The target is a DUF982 domain-containing protein from the Brucella/Ochrobactrum group.

Target sequence: MEQVHWDDAVIIEIADGITQSVRTVADAENILLSQWNRFELNSLGAAIKACLLCSHDITSTEDARLAFQRAASTSGILV

Starting antibody Fv, numbered sequentially along each chain: VH: QVQLQQSGPELEKPGASVKISCKASGYTSTKYIMNWVKQSHGKSLEWIGLINTDRAKASYNQKFRGKATLTVDKSSSTAYMDLLSLTSEDSAVYFCARDELSETYLDYWGSGTPVTVSS VL: DIELTQSPAIMSASPGEKVTMTCSASSSINYVHWYQQKSGTSPKRWIYDTSKLASGVPGRFSGSGSGNSYSLTISSVEAEDDATYYCQQFSRELITFGSGTKVEIK

In silico complex, binder last:
Amino acid sequence: MEQVHWDDAVIIEIADGITQSVRTVADAENILLSQWNRFELNSLGAAIKACLLCSHDITSTEDARLAFQRAASTSGILV
Amino acid sequence: QVQLQQSGPELEKPGASVKISCKASGYTSTKYIMNWVKQSHGKSLEWIGLINTDRAKASYNQKFRGKATLTVDKSSSTAYMDLLSLTSEDSAVYFCARDELSETYLDYWGSGTPVTVSS
Amino acid sequence: DIELTQSPAIMSASPGEKVTMTCSASSSINYVHWYQQKSGTSPKRWIYDTSKLASGVPGRFSGSGSGNSYSLTISSVEAEDDATYYCQQFSRELITFGSGTKVEIK
């Protein structure tokens, strides 16, 4: 498990009035894979790819963060 | 009108090495992931690995670690795969296939490079 | 490691028959992609994101599934559908292809 941090947290709504500050690629991966039905499918795929490739040192941390943020935004859970 | 031009057929002896090239053209983006896939005659597709052509970072299917090495020459838009210590089990058609950073499927495939290892 | 097992490995069909093939994953996954490969050619993107048809794919093709089990269906097979179909996943260990289903038309 890789603990790749990004500086600007992505804040998402996990329940009514409850938010989570997502600061690692690993946490983003787990959210995308375990809570996938909360995400719009096109942006889900792109976010999964960016985060998993980042964990393999293939893509940049910022690319992963932006893809995750975009998925949260298009799925209506970005705070 | 993306095109992936692969090097021609190879015939090699056991124990030799071979280097296969895949030149990309027609791209609107210079940032993409190049994948390599093995297909033995009458057999299924096996994913070998991928390389980020901008960062030159590669990841491999565990089965092919030590067998395959992926590199890229950004100035010529060419990706390479080296196959080491060839055996008859390496006889196959090898495809390069590209995806964009935002996609998880392989949209553009080369025509394949046959490699035959004599027994 | 996620393994994709396709069933059946080989099938024969007459024109007009409904054909269904499956792709079973060893662990739950979010979606699959499908490729069609005719003899002597490169694979072509066929179905992506489980159920979306690639450009130019006839409407007789459909895809479905979730979790561990995914399917490709041809509602009324035609001679041009003679090919091998592969599923593909993308997950923590990146790309895996299925074992393939060869469809032979009469």

Every structure here is computed, and every change in binding is a prediction rather than a measurement.

## Mutant 1: two edits in CDR-H3

We begin with heavy-chain Ser102Asn/Glu103Asp, and computed binding stays about level. Ser102 only grazes the target's Ala46, while asparagine forms a hydrogen bond to target Arg70. Position 103 bonds to target Lys49 through its backbone, so a shorter side chain keeps that link. The extra bond brings no evident gain, and the starting design remains our template, the best so far, on which the next mutant is built.

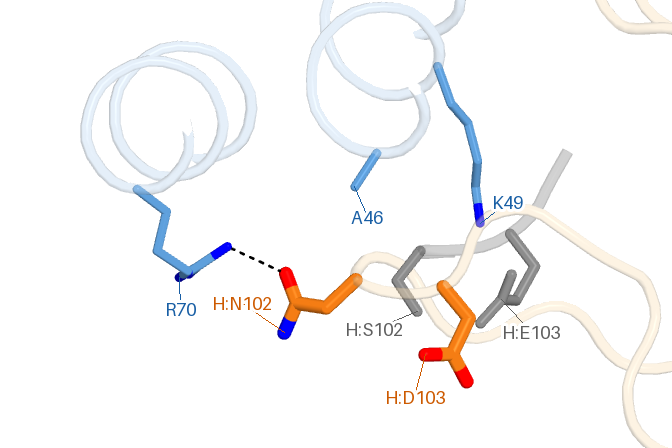
Heavy-chain Ser102Asn/Glu103Asp with target Ala46, Lys49 and Arg70; in the close-ups, old side chains are gray, new ones orange and target residues blue. Only one of the repeated predictions is pictured each time, with dashes for its possible hydrogen bonds; some don't hold up in repeat predictions, and the text doesn't count them.

## Mutant 2: a methyl group in CDR-L1

Light-chain Ile29Val has essentially no predicted effect. Neither residue makes lasting contact with the target, so trimming a methyl group here probably leaves the binding surface as it was. We keep the template.

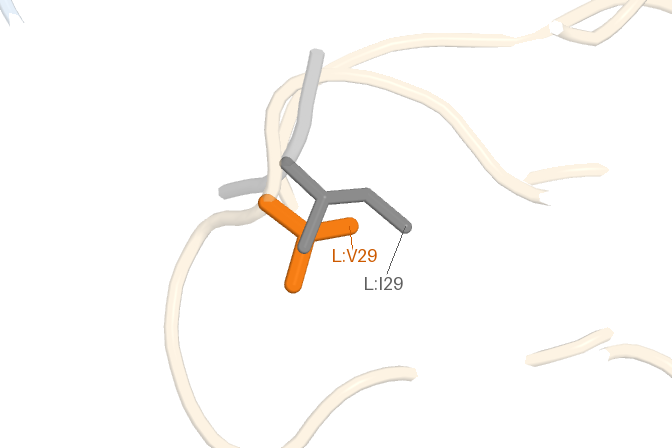
Light-chain Ile29Val, with no target residue near enough to draw.

## Mutant 3: a ring on each chain

Heavy-chain Ala58Pro with light-chain Asn30Tyr ranks alongside the template. Proline, like alanine, just brushes target Ile58. Tyrosine keeps asparagine's contact with target Trp36 and adds Leu33. Elsewhere, CDR-H3 picks up target Ala46 and Thr59, but heavy-chain Ile33 and light-chain Leu94 leave target Leu53, and light-chain Arg92 loses its hydrogen bond to target Asn30. Gains and losses may cancel, and neither edit is kept.

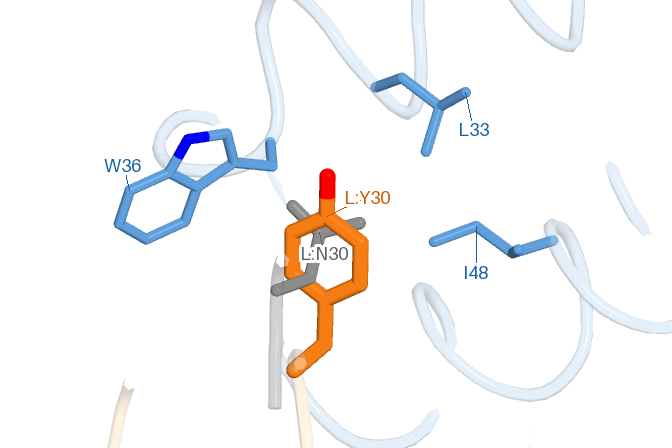
Light-chain Asn30Tyr beside target Leu33, Trp36 and Ile48.

## Mutant 4: CDR-H3 and CDR-L3

Next comes heavy-chain Glu100Ala/Ser102Asp with light-chain Ser91Gly, a combination that is expected to help. Position 100 bonds to target Lys49 through its backbone, which alanine does equally well. Asp102 settles against target Ala46, which serine only grazed, and Gly91 stays at the fringe of target Leu52. Heavy-chain Ile33 loosens from target Leu53. The closer fit at Ala46 may contribute, but we cannot divide the credit. All three edits enter the template.

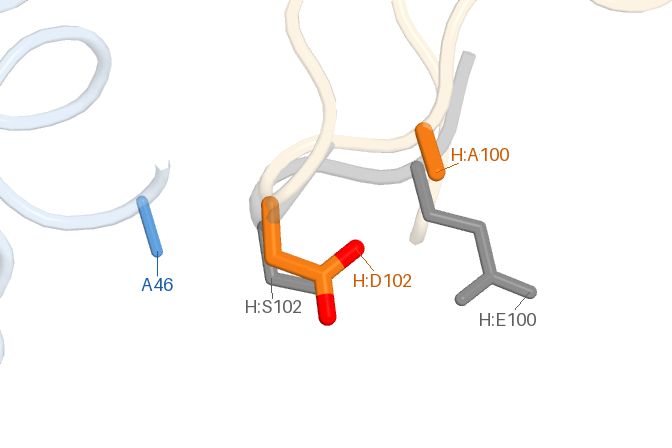
Heavy-chain Ser102Asp and Glu100Ala, shown with target Ala46.

## Mutant 5: aromatic to basic in CDR-L3

With light-chain Phe90Lys, computed binding goes down sharply. In the template, the phenyl ring lies against Lys49, Leu52 and Leu53 on a target helix. The mutant cannot be placed reliably, so we have no new contacts to read. Presumably lysine fits poorly because it brings a positive charge to two leucines and another lysine. Phe90 stays.

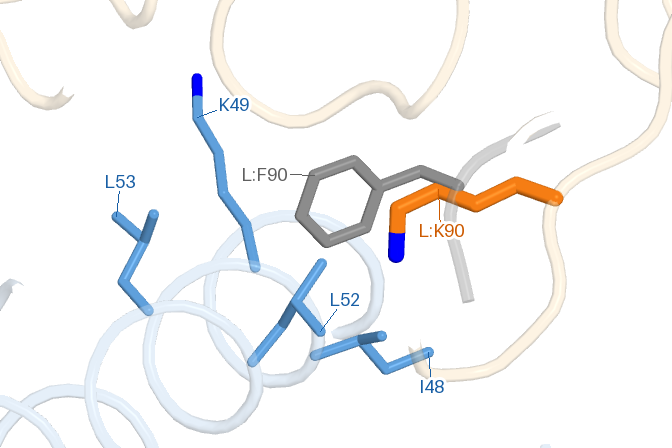
Light-chain Phe90Lys among target Ile48, Lys49, Leu52 and Leu53.

## Mutant 6: CDR-H3 and CDR-L1

Heavy-chain Thr104Leu together with light-chain Asn30Lys ranks higher. Leucine rests against target Lys49 as threonine did, offering more nonpolar surface to that residue's hydrocarbon stem. Light-chain Lys30 keeps the contact with target Trp36 and extends to Leu44, perhaps because it is long and flexible. Light-chain Leu94 gives up target Leu53. Either edit could be responsible for the gain, and both are carried forward.

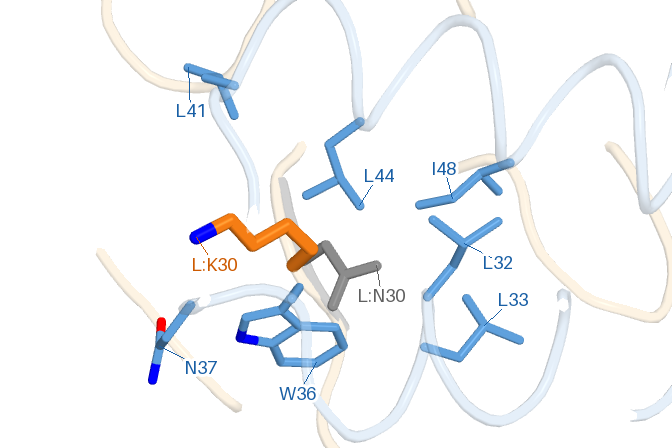
Light-chain Asn30Lys with target residues including Leu33, Trp36 and Leu44.

## Mutant 7: three loops at once

For heavy-chain Leu50Tyr with light-chain Asp49Ala/Leu94Met, the predicted effect is strongly negative. In the template, Leu50 sits against target Leu53 and Ile58, Leu94 meets target His56, and Asp49 has no stable partner on the target. No trustworthy complex emerges for the mutant. A tyrosine might crowd the space that Leu50 fills, though the other edits could also be at fault. The template stands.

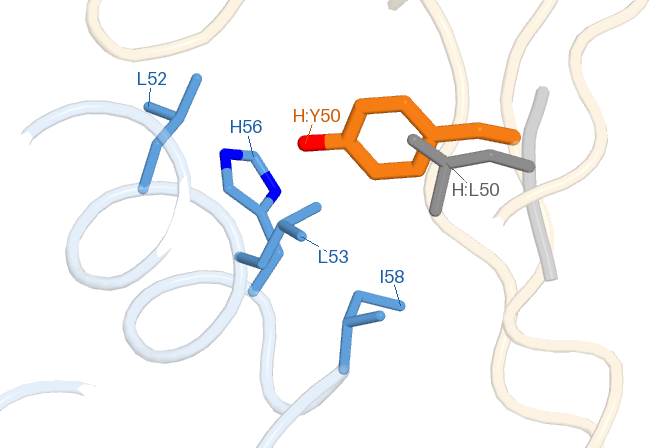
Heavy-chain Leu50Tyr near target Leu52, Leu53, His56 and Ile58.

## Mutant 8: two larger side chains

Heavy-chain Ala58Tyr plus light-chain Gly91Arg ranks much lower. The original residues are tiny and only skim the target, alanine at Ile58 and glycine at Leu52. With the replacements, the binding arrangement becomes uncertain. Tyrosine's bulk or arginine's charge beside a leucine could be the trouble, but this pair cannot tell us which. Both are dropped.

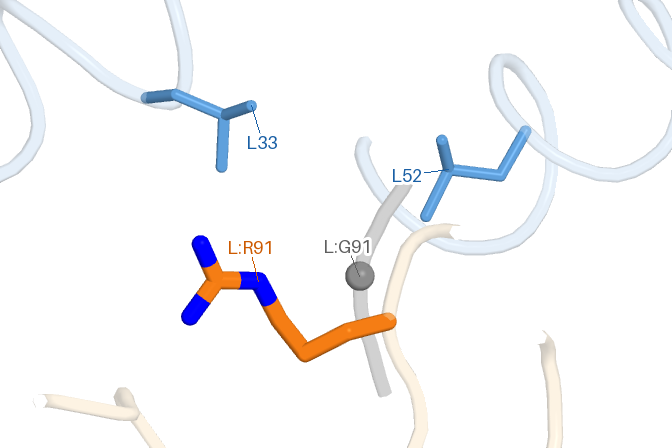
Light-chain Gly91Arg with target Leu33 and Leu52.

## Mutant 9: neighbors in CDR-L3

Light-chain Phe90Gly/Gly91Asp is expected to hurt considerably. Where phenylalanine covered target Lys49 and Leu53, glycine merely brushes Leu52, and Asp91 sits at the edge of target Ile48 and Leu52. CDR-H3 gains backbone hydrogen bonds, but heavy-chain Ser59 loses its bond to target His56, and light-chain Arg92 its salt bridge to target Glu29. Together with Phe90Lys, this suggests that the ring supports the wider interface, although the aspartate may add harm. We keep neither edit.

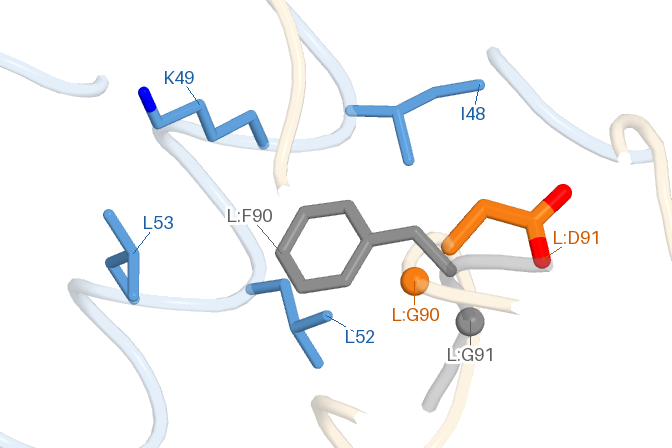
Light-chain Phe90Gly/Gly91Asp facing target Ile48, Lys49, Leu52 and Leu53.

## Mutant 10: three aromatics on the heavy chain

Computed binding goes down a long way with heavy-chain Ala58Tyr/Asp99Phe/Leu104Tyr. Asp99 forms a salt bridge with target Lys49, whereas phenylalanine finds no lasting contact. Tyr104 spreads from Lys49 to target Ala50 and Leu53, and Tyr58 still only skims target Ile58. Light-chain Asp49 takes over the salt bridge, but heavy-chain Ala100 loses its bond to Lys49, and heavy-chain Ser59 lets go of target His56 and Ile58. The new contacts apparently cannot replace that network, so the template is unchanged.

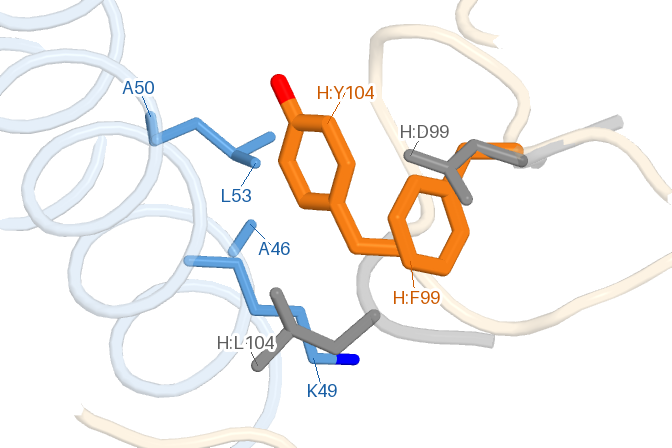
Heavy-chain Leu104Tyr and Asp99Phe with target Ala46, Lys49, Ala50 and Leu53, the old binder laid onto the new pose.

## Mutant 11: CDR-H1 and CDR-H2

The predicted effect of heavy-chain Ile33Leu/Asn52Tyr is positive. Ile33 has only glancing contact with target Leu53 and Ile58, while leucine, branching farther from the backbone, nestles against Leu53. Tyr52 gives up asparagine's hydrogen bond to the backbone of target Ile58 but lies across both Ile58 and Thr59. Light-chain Tyr31 gains target Leu44, as light-chain Phe90 loses Leu53. Better nonpolar coverage plausibly outweighs the lost bond, and the pair joins the template.

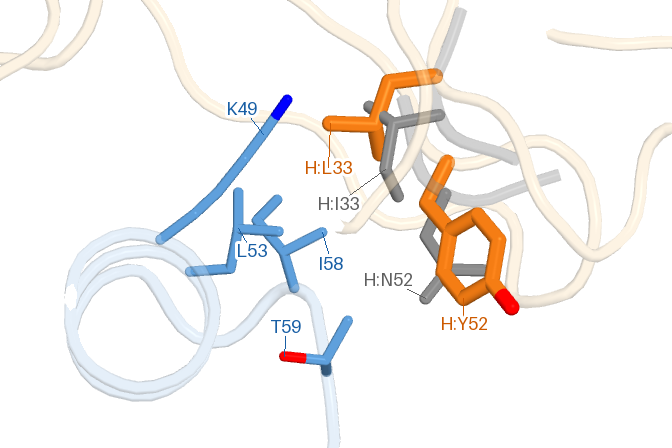
Heavy-chain Asn52Tyr and Ile33Leu with target Lys49, Leu53, Ile58 and Thr59.

## Mutant 12: aromatics on the light chain

Light-chain Tyr31Phe/Ile95Trp leaves computed binding much where it was. Tyr31 touches target Leu44 and Gly45 and hydrogen-bonds to the backbone of Leu41. Phenylalanine cannot make that bond, but it contacts all three residues. Trp95 just reaches target Lys49, where isoleucine had no regular contact. The ring at position 31 may matter more than its hydroxyl. With no clear gain, the template stays.

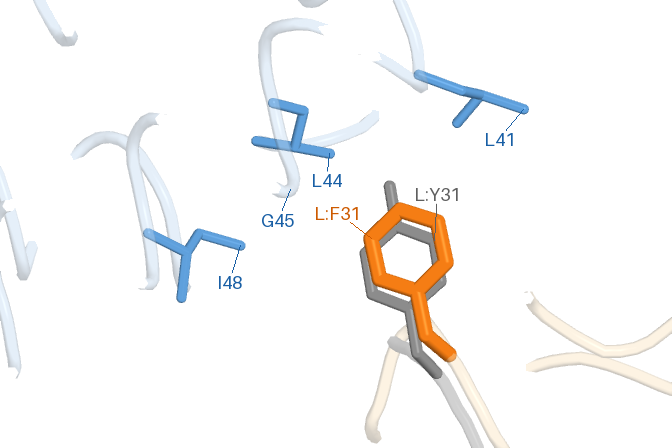
Light-chain Tyr31Phe against target Leu41, Leu44, Gly45 and Ile48.

## Mutant 13: an amide in CDR-L3

Light-chain Gly91Gln ranks about even with the template. Glycine skims target Leu52, and glutamine adds only faint contacts with Leu33 and Trp36. So this position has room for a longer neutral side chain, and size alone is unlikely to explain the earlier results with arginine and aspartate. Their charges or their companion edits are better suspects. Gly91 is retained.

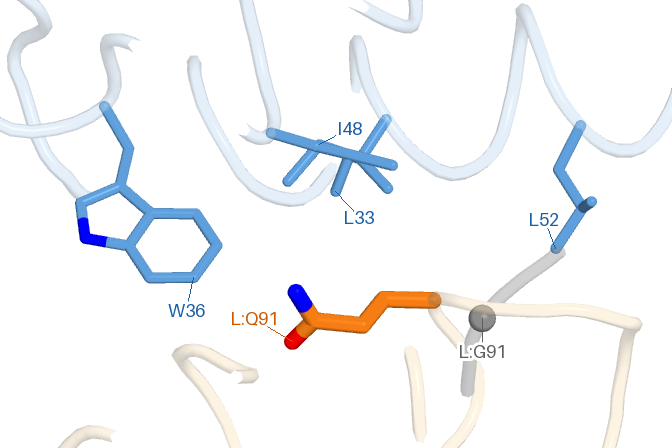
Light-chain Gly91Gln near target Leu33, Trp36, Ile48 and Leu52.

## Mutant 14: the third loop of each chain

Heavy-chain Leu101Ile/Leu104Pro with light-chain Glu93Ala is expected to hurt badly. Ile101 firms up a weak contact with target Thr59 and adds Asp63, but Pro104 loses leucine's hold on target Lys49, and Ala93 loses a faint touch on target His56. Heavy-chain Asp102 gains a salt bridge to target Arg70, while light-chain Lys30 and Tyr31 both leave target Leu44. Proline may reshape CDR-H3 and shift the antibody, though its effect is not isolated. These edits are discarded.

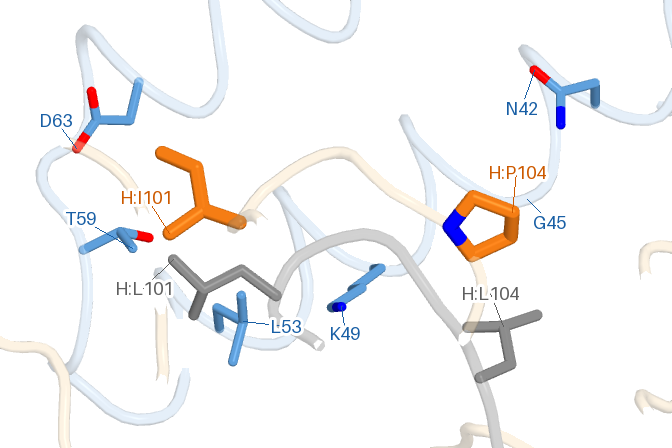
Heavy-chain Leu101Ile/Leu104Pro with target residues including Lys49, Thr59 and Asp63.

## Mutant 15: aliphatic to acidic in CDR-L3

On its own, light-chain Leu94Asp ranks far lower. Leucine leans on target His56, and with aspartate there is no dependable model of the complex. The likely cost is replacing a nonpolar contact with a short, charged group that prefers water. Leu94 remains.

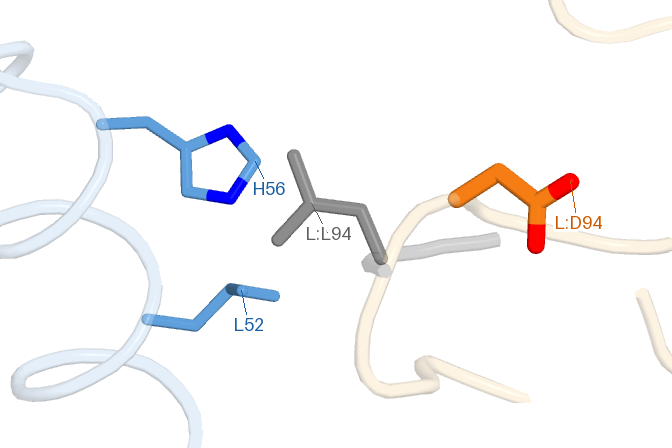
Light-chain Leu94Asp beside target Leu52 and His56.

## Mutant 16: three edits in CDR-H3

For heavy-chain Asp99Ile/Leu101Tyr/Asp102Pro, computed binding goes down steeply. The edits remove the acid paired with target Lys49, enlarge a residue that skims target Leu53 and Thr59, and put proline at the contact with target Ala46. The resulting placement is too uncertain to interpret. Both mutants lacking Asp99 fare poorly, which points to its salt bridge, but each carries other edits. We stay with the template.

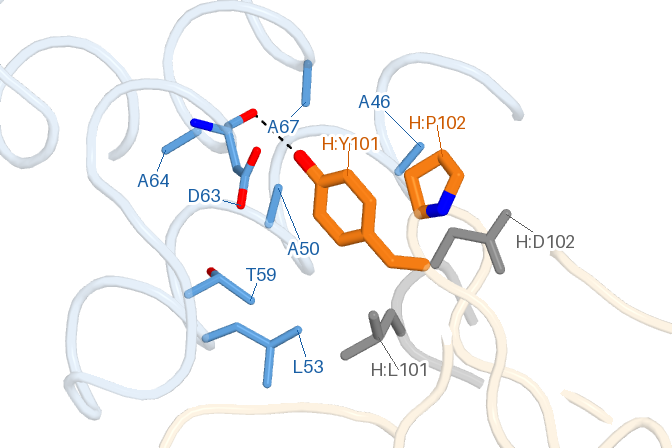
Heavy-chain Leu101Tyr and Asp102Pro with target residues including Ala46, Leu53, Thr59 and Asp63.

## Mutant 17: exchanging basic residues in CDR-H2

Heavy-chain Arg55Lys is expected to help. Arginine hydrogen-bonds to the backbone of target Ile58 and touches Thr59, yet lysine holds on to neither, and heavy-chain Lys57 also loses its salt bridge to target Asp57. Meanwhile, heavy-chain Leu104 gains target Gly45, and light-chain Lys30 trades target Trp36 for Leu33 and a hydrogen bond to the backbone of Ser34. The local contacts do not explain the gain, although the antibody may be settling differently. The edit is kept.

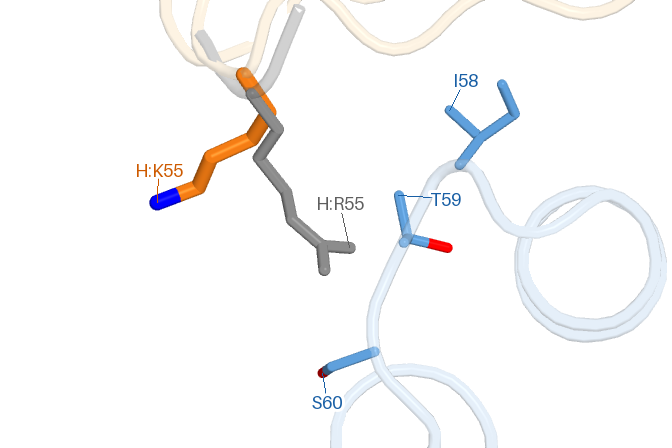
Heavy-chain Arg55Lys with target Ile58, Thr59 and Ser60.

## What this target wants

The overall best design carries heavy-chain Ile33Leu/Asn52Tyr/Arg55Lys/Glu100Ala/Ser102Asp/Thr104Leu and light-chain Asn30Lys/Ser91Gly. It ranks far higher than the start in predicted binding, and its interface is modelled with confidence.

Final sequences: VH: QVQLQQSGPELEKPGASVKISCKASGYTSTKYLMNWVKQSHGKSLEWIGLIYTDKAKASYNQKFRGKATLTVDKSSSTAYMDLLSLTSEDSAVYFCARDALDELYLDYWGSGTPVTVSS VL: DIELTQSPAIMSASPGEKVTMTCSASSSIKYVHWYQQKSGTSPKRWIYDTSKLASGVPGRFSGSGSGNSYSLTISSVEAEDDATYYCQQFGRELITFGSGTKVEIK

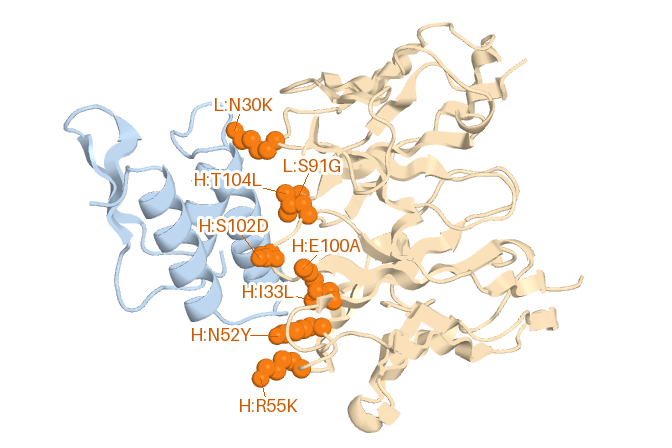
The whole final complex, with the target pale blue, the binder pale orange and side chains that differ from the start as orange spheres.

The predictions favor a binder that surrounds target Lys49. Heavy-chain Asp99 supplies the opposite charge, the backbone at heavy-chain positions 100 and 103 supplies hydrogen bonds, and heavy-chain Leu104 and light-chain Phe90 provide nonpolar cover.

Around that center, they favor hydrophobic side chains: light-chain Phe90 on target Leu52, light-chain Leu94 on target His56, heavy-chain Leu33 on target Leu53, and heavy-chain Leu50 and Tyr52 on target Ile58. Toward target Leu41 and Leu44, an aromatic ring at light-chain 31 and a long lysine at light-chain 30 fit well. The best design also retains heavy-chain Ser59 bonded to target His56 and light-chain Arg92 paired with target Glu29, though neither is tested by an edit. At heavy-chain 55, lysine is preferred to arginine.

The clearest things to avoid, each shown by a single edit, are lysine in place of light-chain Phe90 and aspartate in place of light-chain Leu94. Combined edits also caution against removing heavy-chain Asp99, putting proline in CDR-H3, placing tyrosine at heavy-chain 50 or 58, and adding charge at light-chain 91. An extra polar bond at the rim does not by itself promise better predicted binding, so the predictions favor preserving the nonpolar contacts and the network around target Lys49 first.